# Shaping an antibody Fv against an Erwiniaceae excisionase

The starting design is an antibody Fv that lays aromatic VH side chains on a nonpolar patch of its target, an Erwiniaceae excisionase, with polar contacts on either side.

Target sequence: MINLECVPISMYCRATGESIEVINKRVRTGIWQEGRHVLRIYGVRERWIDLAAVDEWARKSRPSKDFEPNWAALDDH

Starting design: VH: QVQLQQSGAELVKPGASVKLSCKASGYLLAFYSFQWVKQRPGQGLEWIGEISPFFGTINYNQKFKGKATLTVDTSSSTAYMQLSSLTSEDSAVYYCANGLFALHYWGQGTTLTVSS VL: DVVMTQTPLSLPVSLGDQASISCRSSQSLLRSNGNTYLHWYLQKPGQSPKLLIYKVSNRESGVPDRFSGSGSGTDFTLKISRVEAEDLGVYFCSQYSHSPATFGGGTKLEIK

Numbering runs sequentially along each chain. Residues marked VH or VL are the antibody's. All structures and binding changes here are computed, not measured in the lab.

VH Phe31, Phe54 and Phe55 gather around target Leu51. VL Arg31, Asn33 and Tyr37 converge on target Glu5, while VH Tyr32, VH His104, VH Tyr105 and VL Glu60 engage target Arg59. Each mutant is compared with the parent, the best design so far.

## 1. VH S52G

Briefly: VH S52G and binding?

Result: It is predicted to impair it. VH Ser52, in CDR-H2, only grazes target His77, yet the mutant has no reliable placement. That contact explains little; glycine may loosen the loop.

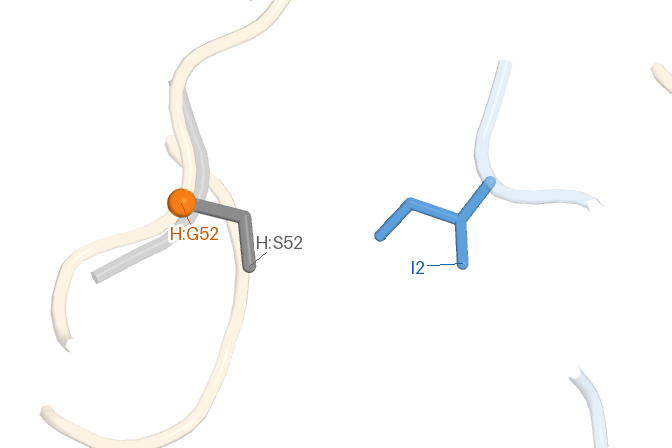
VH S52G overlaid on the parent's pose near target Ile2, with the old side chain gray, the new orange and target residues blue. In every panel, a dashed line is a polar contact in that particular model; some don't hold up in repeat predictions, and the text doesn't count them.

## 2. VH L29R/F31W/F54V/Y105W

If VH L29R/F31W/F54V/Y105W were built, would it beat the parent at binding?

Result: Most likely yes, by prediction, and it becomes the parent. In CDR-H1, VH Arg29 adds a salt bridge to target Asp55, despite lying near the like-charged Arg59. VH Trp31 keeps phenylalanine's contacts, reaches target Thr16 and hydrogen-bonds to Asp55, which phenylalanine's ring cannot do.

VH Val54 retains only target Ala15, and VH Trp105 loses the hydrogen bond to target Arg59. The pose shifts, bringing VH Glu50 and Ser52 against target Met1. No single replacement can claim the gain.

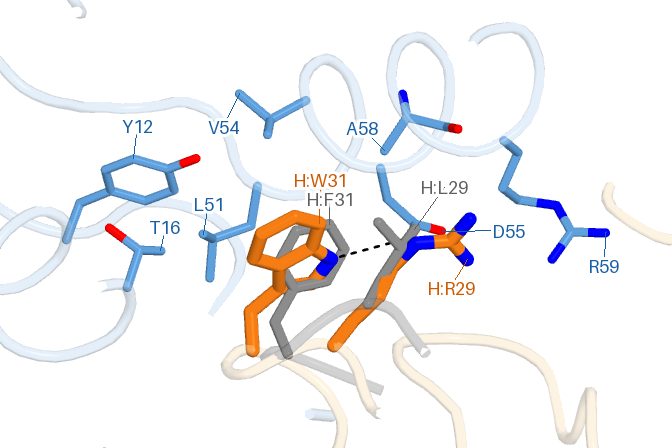
VH F31W and L29R with target Tyr12, Leu51, Asp55 and Arg59.

## 3. VL R31N

Would the VL R31N mutant bind more weakly than the parent, or more strongly?

Result: Much more weakly, the prediction says. VL Arg31, in CDR-L1, forms a salt bridge with target Glu5 and a hydrogen bond to the Ile2 backbone. With short, neutral asparagine, no dependable pose emerges, suggesting that reach and charge matter here.

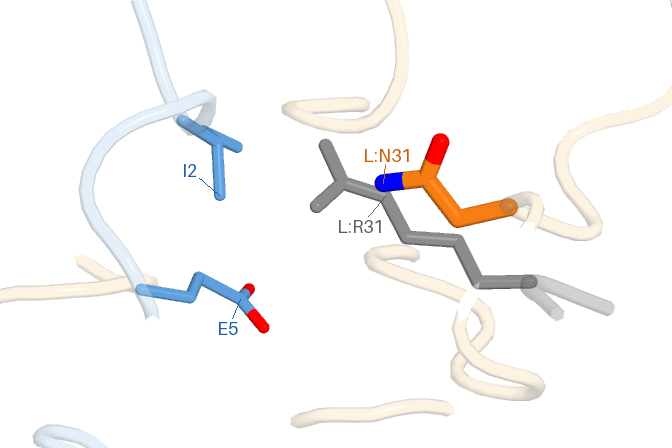
VL R31N with target Ile2 and Glu5.

## 4. VH Y32Q/E50M/V54Y, VL N33K

What happens to binding with VH Y32Q/E50M/V54Y and VL N33K?

Result: Predicted binding deteriorates sharply. In the parent, VH Tyr32, VH Glu50 and VL Asn33 hydrogen-bond to target Asp55, the Ile2 backbone and Glu5, respectively. All three change while the residue facing target Ala15 grows. The mutant's placement is uncertain, and the blame cannot be divided.

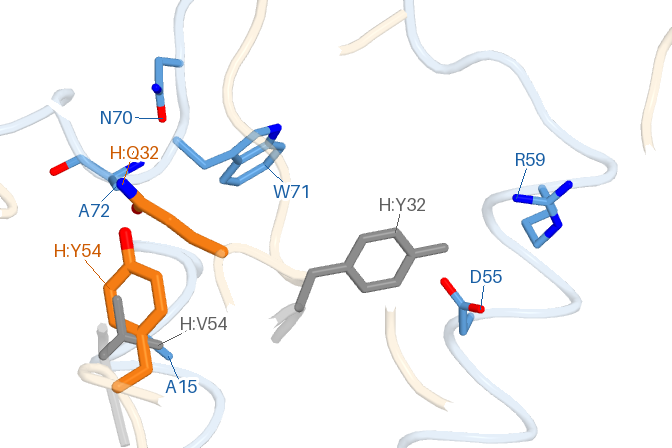
VH V54Y and Y32Q overlaid on the parent's pose near target Ala15, Asp55 and Arg59.

## 5. VH S52T

Briefly: VH S52T and binding?

Result: It is expected to impair it. VH Ser52 rests against target Met1, whereas threonine merely brushes Asn3. The pose shifts, and VH Glu50 and Phe55 also lose their packing against Met1. The extra methyl may crowd this spot; with glycine also falling short, serine seems the best fit.

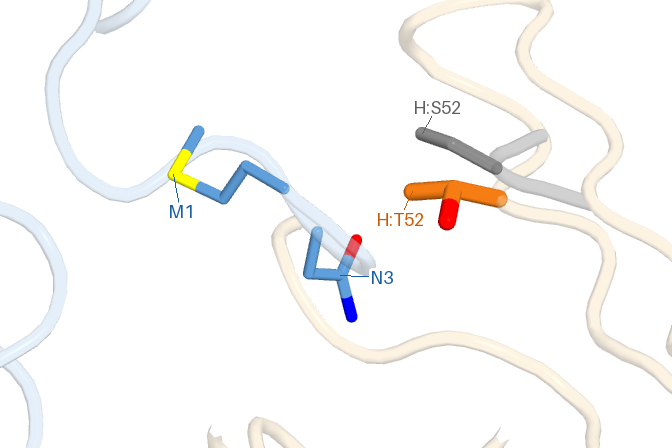
VH S52T with target Met1 and Asn3.

## 6. VH W31H/F101L, VL N35D/E60Q

If VH W31H/F101L with VL N35D/E60Q were built, would it beat the parent?

Result: Probably not; it is predicted to fall far short. The replacements shrink VH Trp31 on the target's Leu51 patch and VH Phe101 over Met1, Glu5 and Ala52. They also put an acid near target Glu5 and remove the charge that pairs VL Glu60 with target Arg59. Any could contribute, and no trustworthy pose distinguishes them.

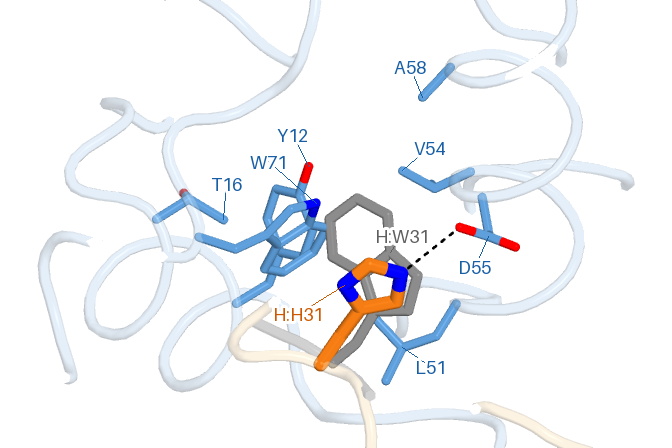
VH W31H with target Tyr12, Leu51 and Asp55.

## 7. VH Y27W/L28K/N59Y, VL N33L

Would VH Y27W/L28K/N59Y with VL N33L bind more weakly or more strongly?

Result: More strongly, as modelled, making it the new parent. VH Trp27 and Tyr59 lie against target Trp71 and Asn3, and VL Leu33 against target Glu5 and Cys6. Each gives up its predecessor's hydrogen bond. VH Lys28 only skims target Glu68.

The pose shifts, and VH Trp31 gains target Phe67. Added nonpolar contact may outweigh the lost bonds, though no replacement is tested alone.

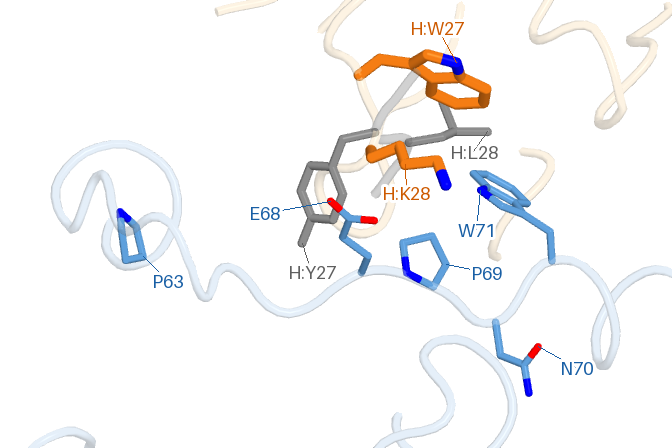
VH Y27W and L28K with target Glu68, Pro69 and Trp71.

## 8. VL Y96L

What happens to binding when the antibody carries VL Y96L?

Result: Predicted binding deteriorates. VL Tyr96, in CDR-L3, covers target Met1 and Ile2 and hydrogen-bonds to the Met1 backbone. Leucine keeps only a glancing contact with Ile2, so tyrosine's ring and hydroxyl probably help hold the target's N-terminus.

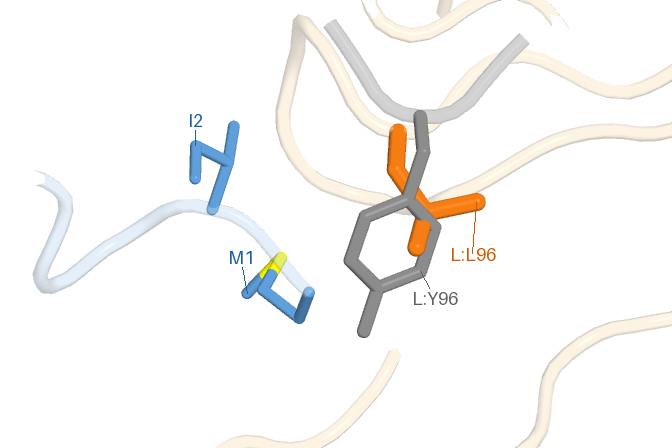
VL Y96L with target Met1 and Ile2.

## 9. VH P53W/T57R/Y59F, VL S97D

Briefly: VH P53W/T57R/Y59F with VL S97D, and binding?

Result: They are predicted to impair it severely. VH Pro53, against target Trp71, becomes bulky and stops restraining CDR-H2. VH Tyr59 loses its hydroxyl beside target Asn3, and two charges arrive near the target's largely nonpolar first residues. Without a settled pose, the cause stays open.

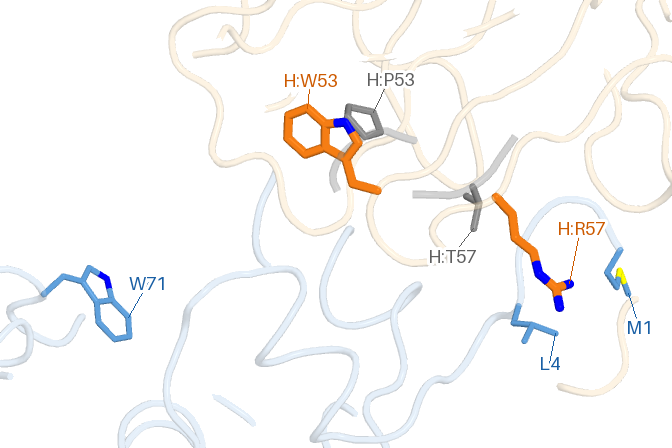
VH P53W and T57R with target Met1, Leu4 and Trp71.

## 10. VH R29H

If VH R29H were built, would it beat the parent?

Result: Most likely yes, by prediction, and it is carried forward. VH Arg29 has by now lost its salt bridge and only brushes target Phe67. Histidine lightly meets target Asp55 and Ala58, while VL Tyr54 gains a hydrogen bond to target Glu56. Shedding an unpaired charge may help, but such faint contacts explain little.

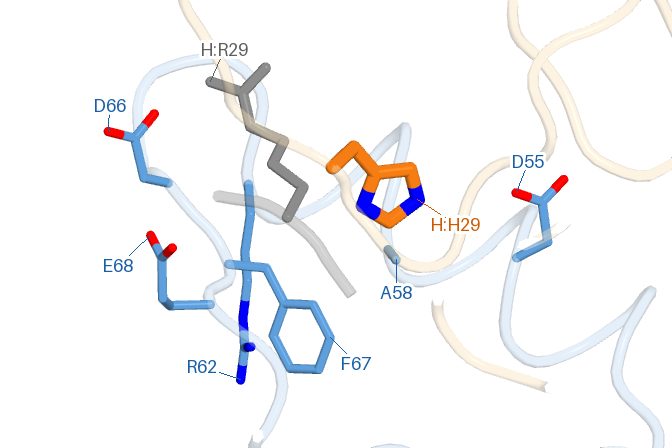
VH R29H with target Asp55, Ala58 and Phe67.

## 11. VH W31F/V54F/Y59N, VL Y96S

Would VH W31F/V54F/Y59N with VL Y96S bind more weakly or more strongly?

Result: Far more weakly, as computed. The restored VH phenylalanines return to target Tyr12 and Leu51, but VH Asn59 loses target Asn3. In a shifted pose, VL Ser96, VH Ser52 and VH Phe55 all lose target Met1. Covering the patch apparently cannot make up for a looser N-terminus.

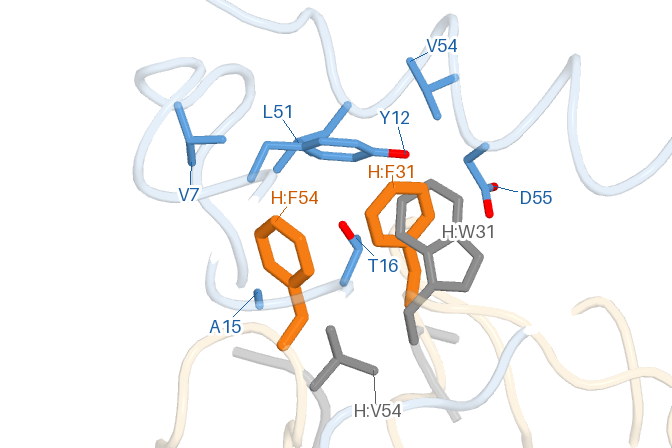
VH V54F and W31F with target Val7, Tyr12, Ala15 and Leu51.

## 12. VH A30P/F101L, VL R31N/Y96S

What happens to binding with VH A30P/F101L and VL R31N/Y96S?

Result: Predicted binding drops steeply. VH Pro30 trades target Trp71 for Thr16 and Phe67. VH Leu101 and VL Ser96 both let go of target Met1, and VL Asn31 keeps only a hydrogen bond to target Glu5. R31N is already costly alone, so the others' share is unclear.

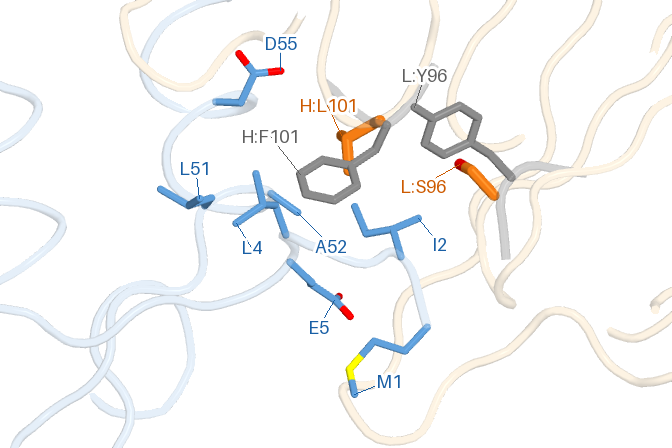
VH F101L and VL Y96S with target Met1, Ile2, Glu5 and Ala52.

## 13. VH K28R, VL R31P/Y54W/S99D

Briefly: VH K28R with VL R31P/Y54W/S99D, and binding?

Result: They are expected to impair it greatly, and the placement is unreliable. VH Lys28 has little contact to lose. VL Pro31, however, cannot pair with target Glu5, VL Trp54 lacks tyrosine's hydroxyl for target Glu56, and VL Asp99 puts charge where serine meets target Ile2. Losing the arginine is again a plausible cause.

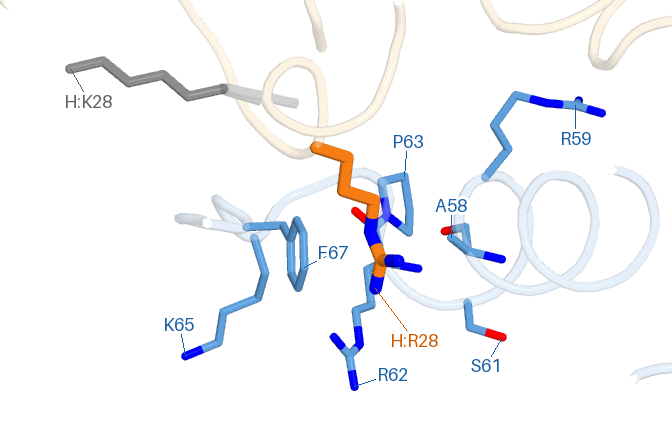
VH K28R overlaid on the parent's pose near target Arg59, Arg62 and Phe67.

## 14. VH Y32F/V54F/F101L, VL S99R

If VH Y32F/V54F/F101L with VL S99R were built, would it beat the parent?

Result: Probably not; predicted binding is far poorer. VH Tyr32 loses its hydroxyl beside target Arg59, and VH Phe101 its ring over target Met1 and Leu51. Larger side chains replace those facing target Ala15 and Ile2. No credible pose emerges to separate these effects.

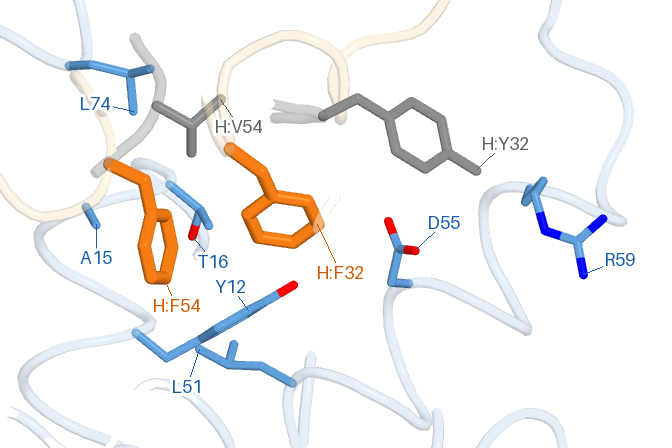
VH V54F and Y32F with target Ala15, Leu51 and Arg59.

## 15. VH Y32F/S52Y/P53Y, VL Y96V

Would VH Y32F/S52Y/P53Y with VL Y96V bind more weakly or more strongly?

Result: Much more weakly, as modelled. VH Phe32 loses target Arg59, VH Tyr52 meets target Leu4 instead of Met1, and VH Tyr53 just grazes target Asp75. VL Val96 touches target Met1 without hydrogen-bonding, and VL Arg31 loses its bond to the target Ile2 backbone. The N-terminal grip again appears to suffer.

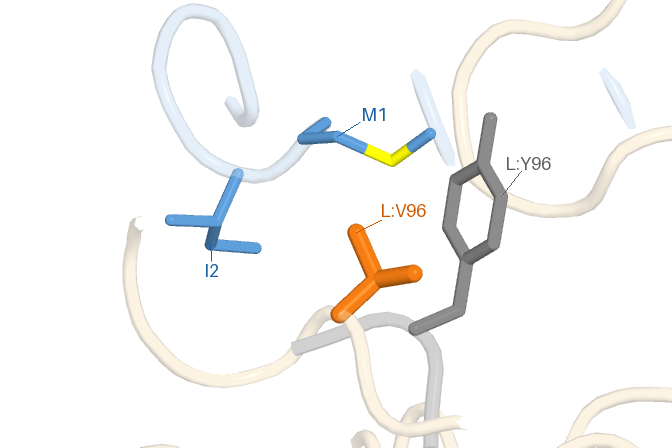
VL Y96V with target Met1 and Ile2.

## The resulting design

The best design is mutant 10, carrying VH Y27W/L28K/L29H/F31W/F54V/N59Y/Y105W and VL N33L. It is predicted to bind far better than the start, and its interface is modelled with confidence.

Final design: VH: QVQLQQSGAELVKPGASVKLSCKASGWKHAWYSFQWVKQRPGQGLEWIGEISPVFGTIYYNQKFKGKATLTVDTSSSTAYMQLSSLTSEDSAVYYCANGLFALHWWGQGTTLTVSS VL: DVVMTQTPLSLPVSLGDQASISCRSSQSLLRSLGNTYLHWYLQKPGQSPKLLIYKVSNRESGVPDRFSGSGSGTDFTLKISRVEAEDLGVYFCSQYSHSPATFGGGTKLEIK

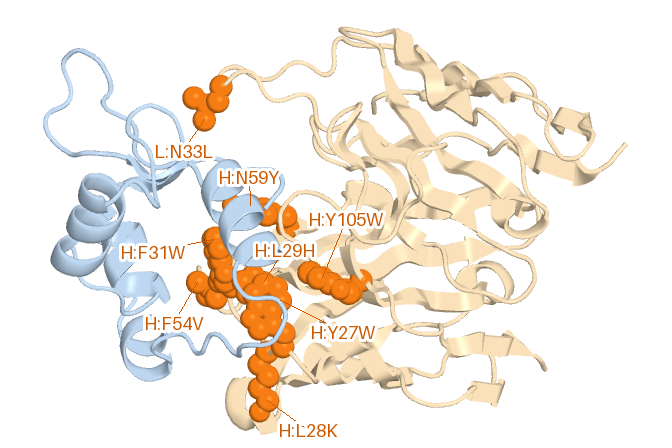
The final complex, target pale blue and antibody pale orange, with side chains that differ from the start as orange spheres.

## What this target wants

The predictions favor enclosing the target's N-terminus, from Met1 to Glu5. Single replacements support a long, positive arginine at VL 31, a hydrogen-bonding tyrosine at VL 96 and a small serine at VH 52. VH Glu50 and VL Asn35 and Tyr37 add hydrogen bonds there, and VH Leu100 and Phe101 cover target Met1.

Elsewhere, the favored design uses aromatics: VH Phe55 and Phe101 at target Leu51, VH Trp31 at target Phe67, and VH Trp27, Tyr32, His104 and Trp105 around target Arg59. Histidine is preferred to an unpaired arginine at VH 29.

The predictions discourage replacing VL Arg31 or Tyr96, resizing VH Ser52, and giving up target Met1 for contacts elsewhere. Mutants that replace VH Tyr32 or Pro53, shrink VH Phe101 or enlarge VH Val54 also fare poorly, but always alongside other replacements, so those warnings are less certain.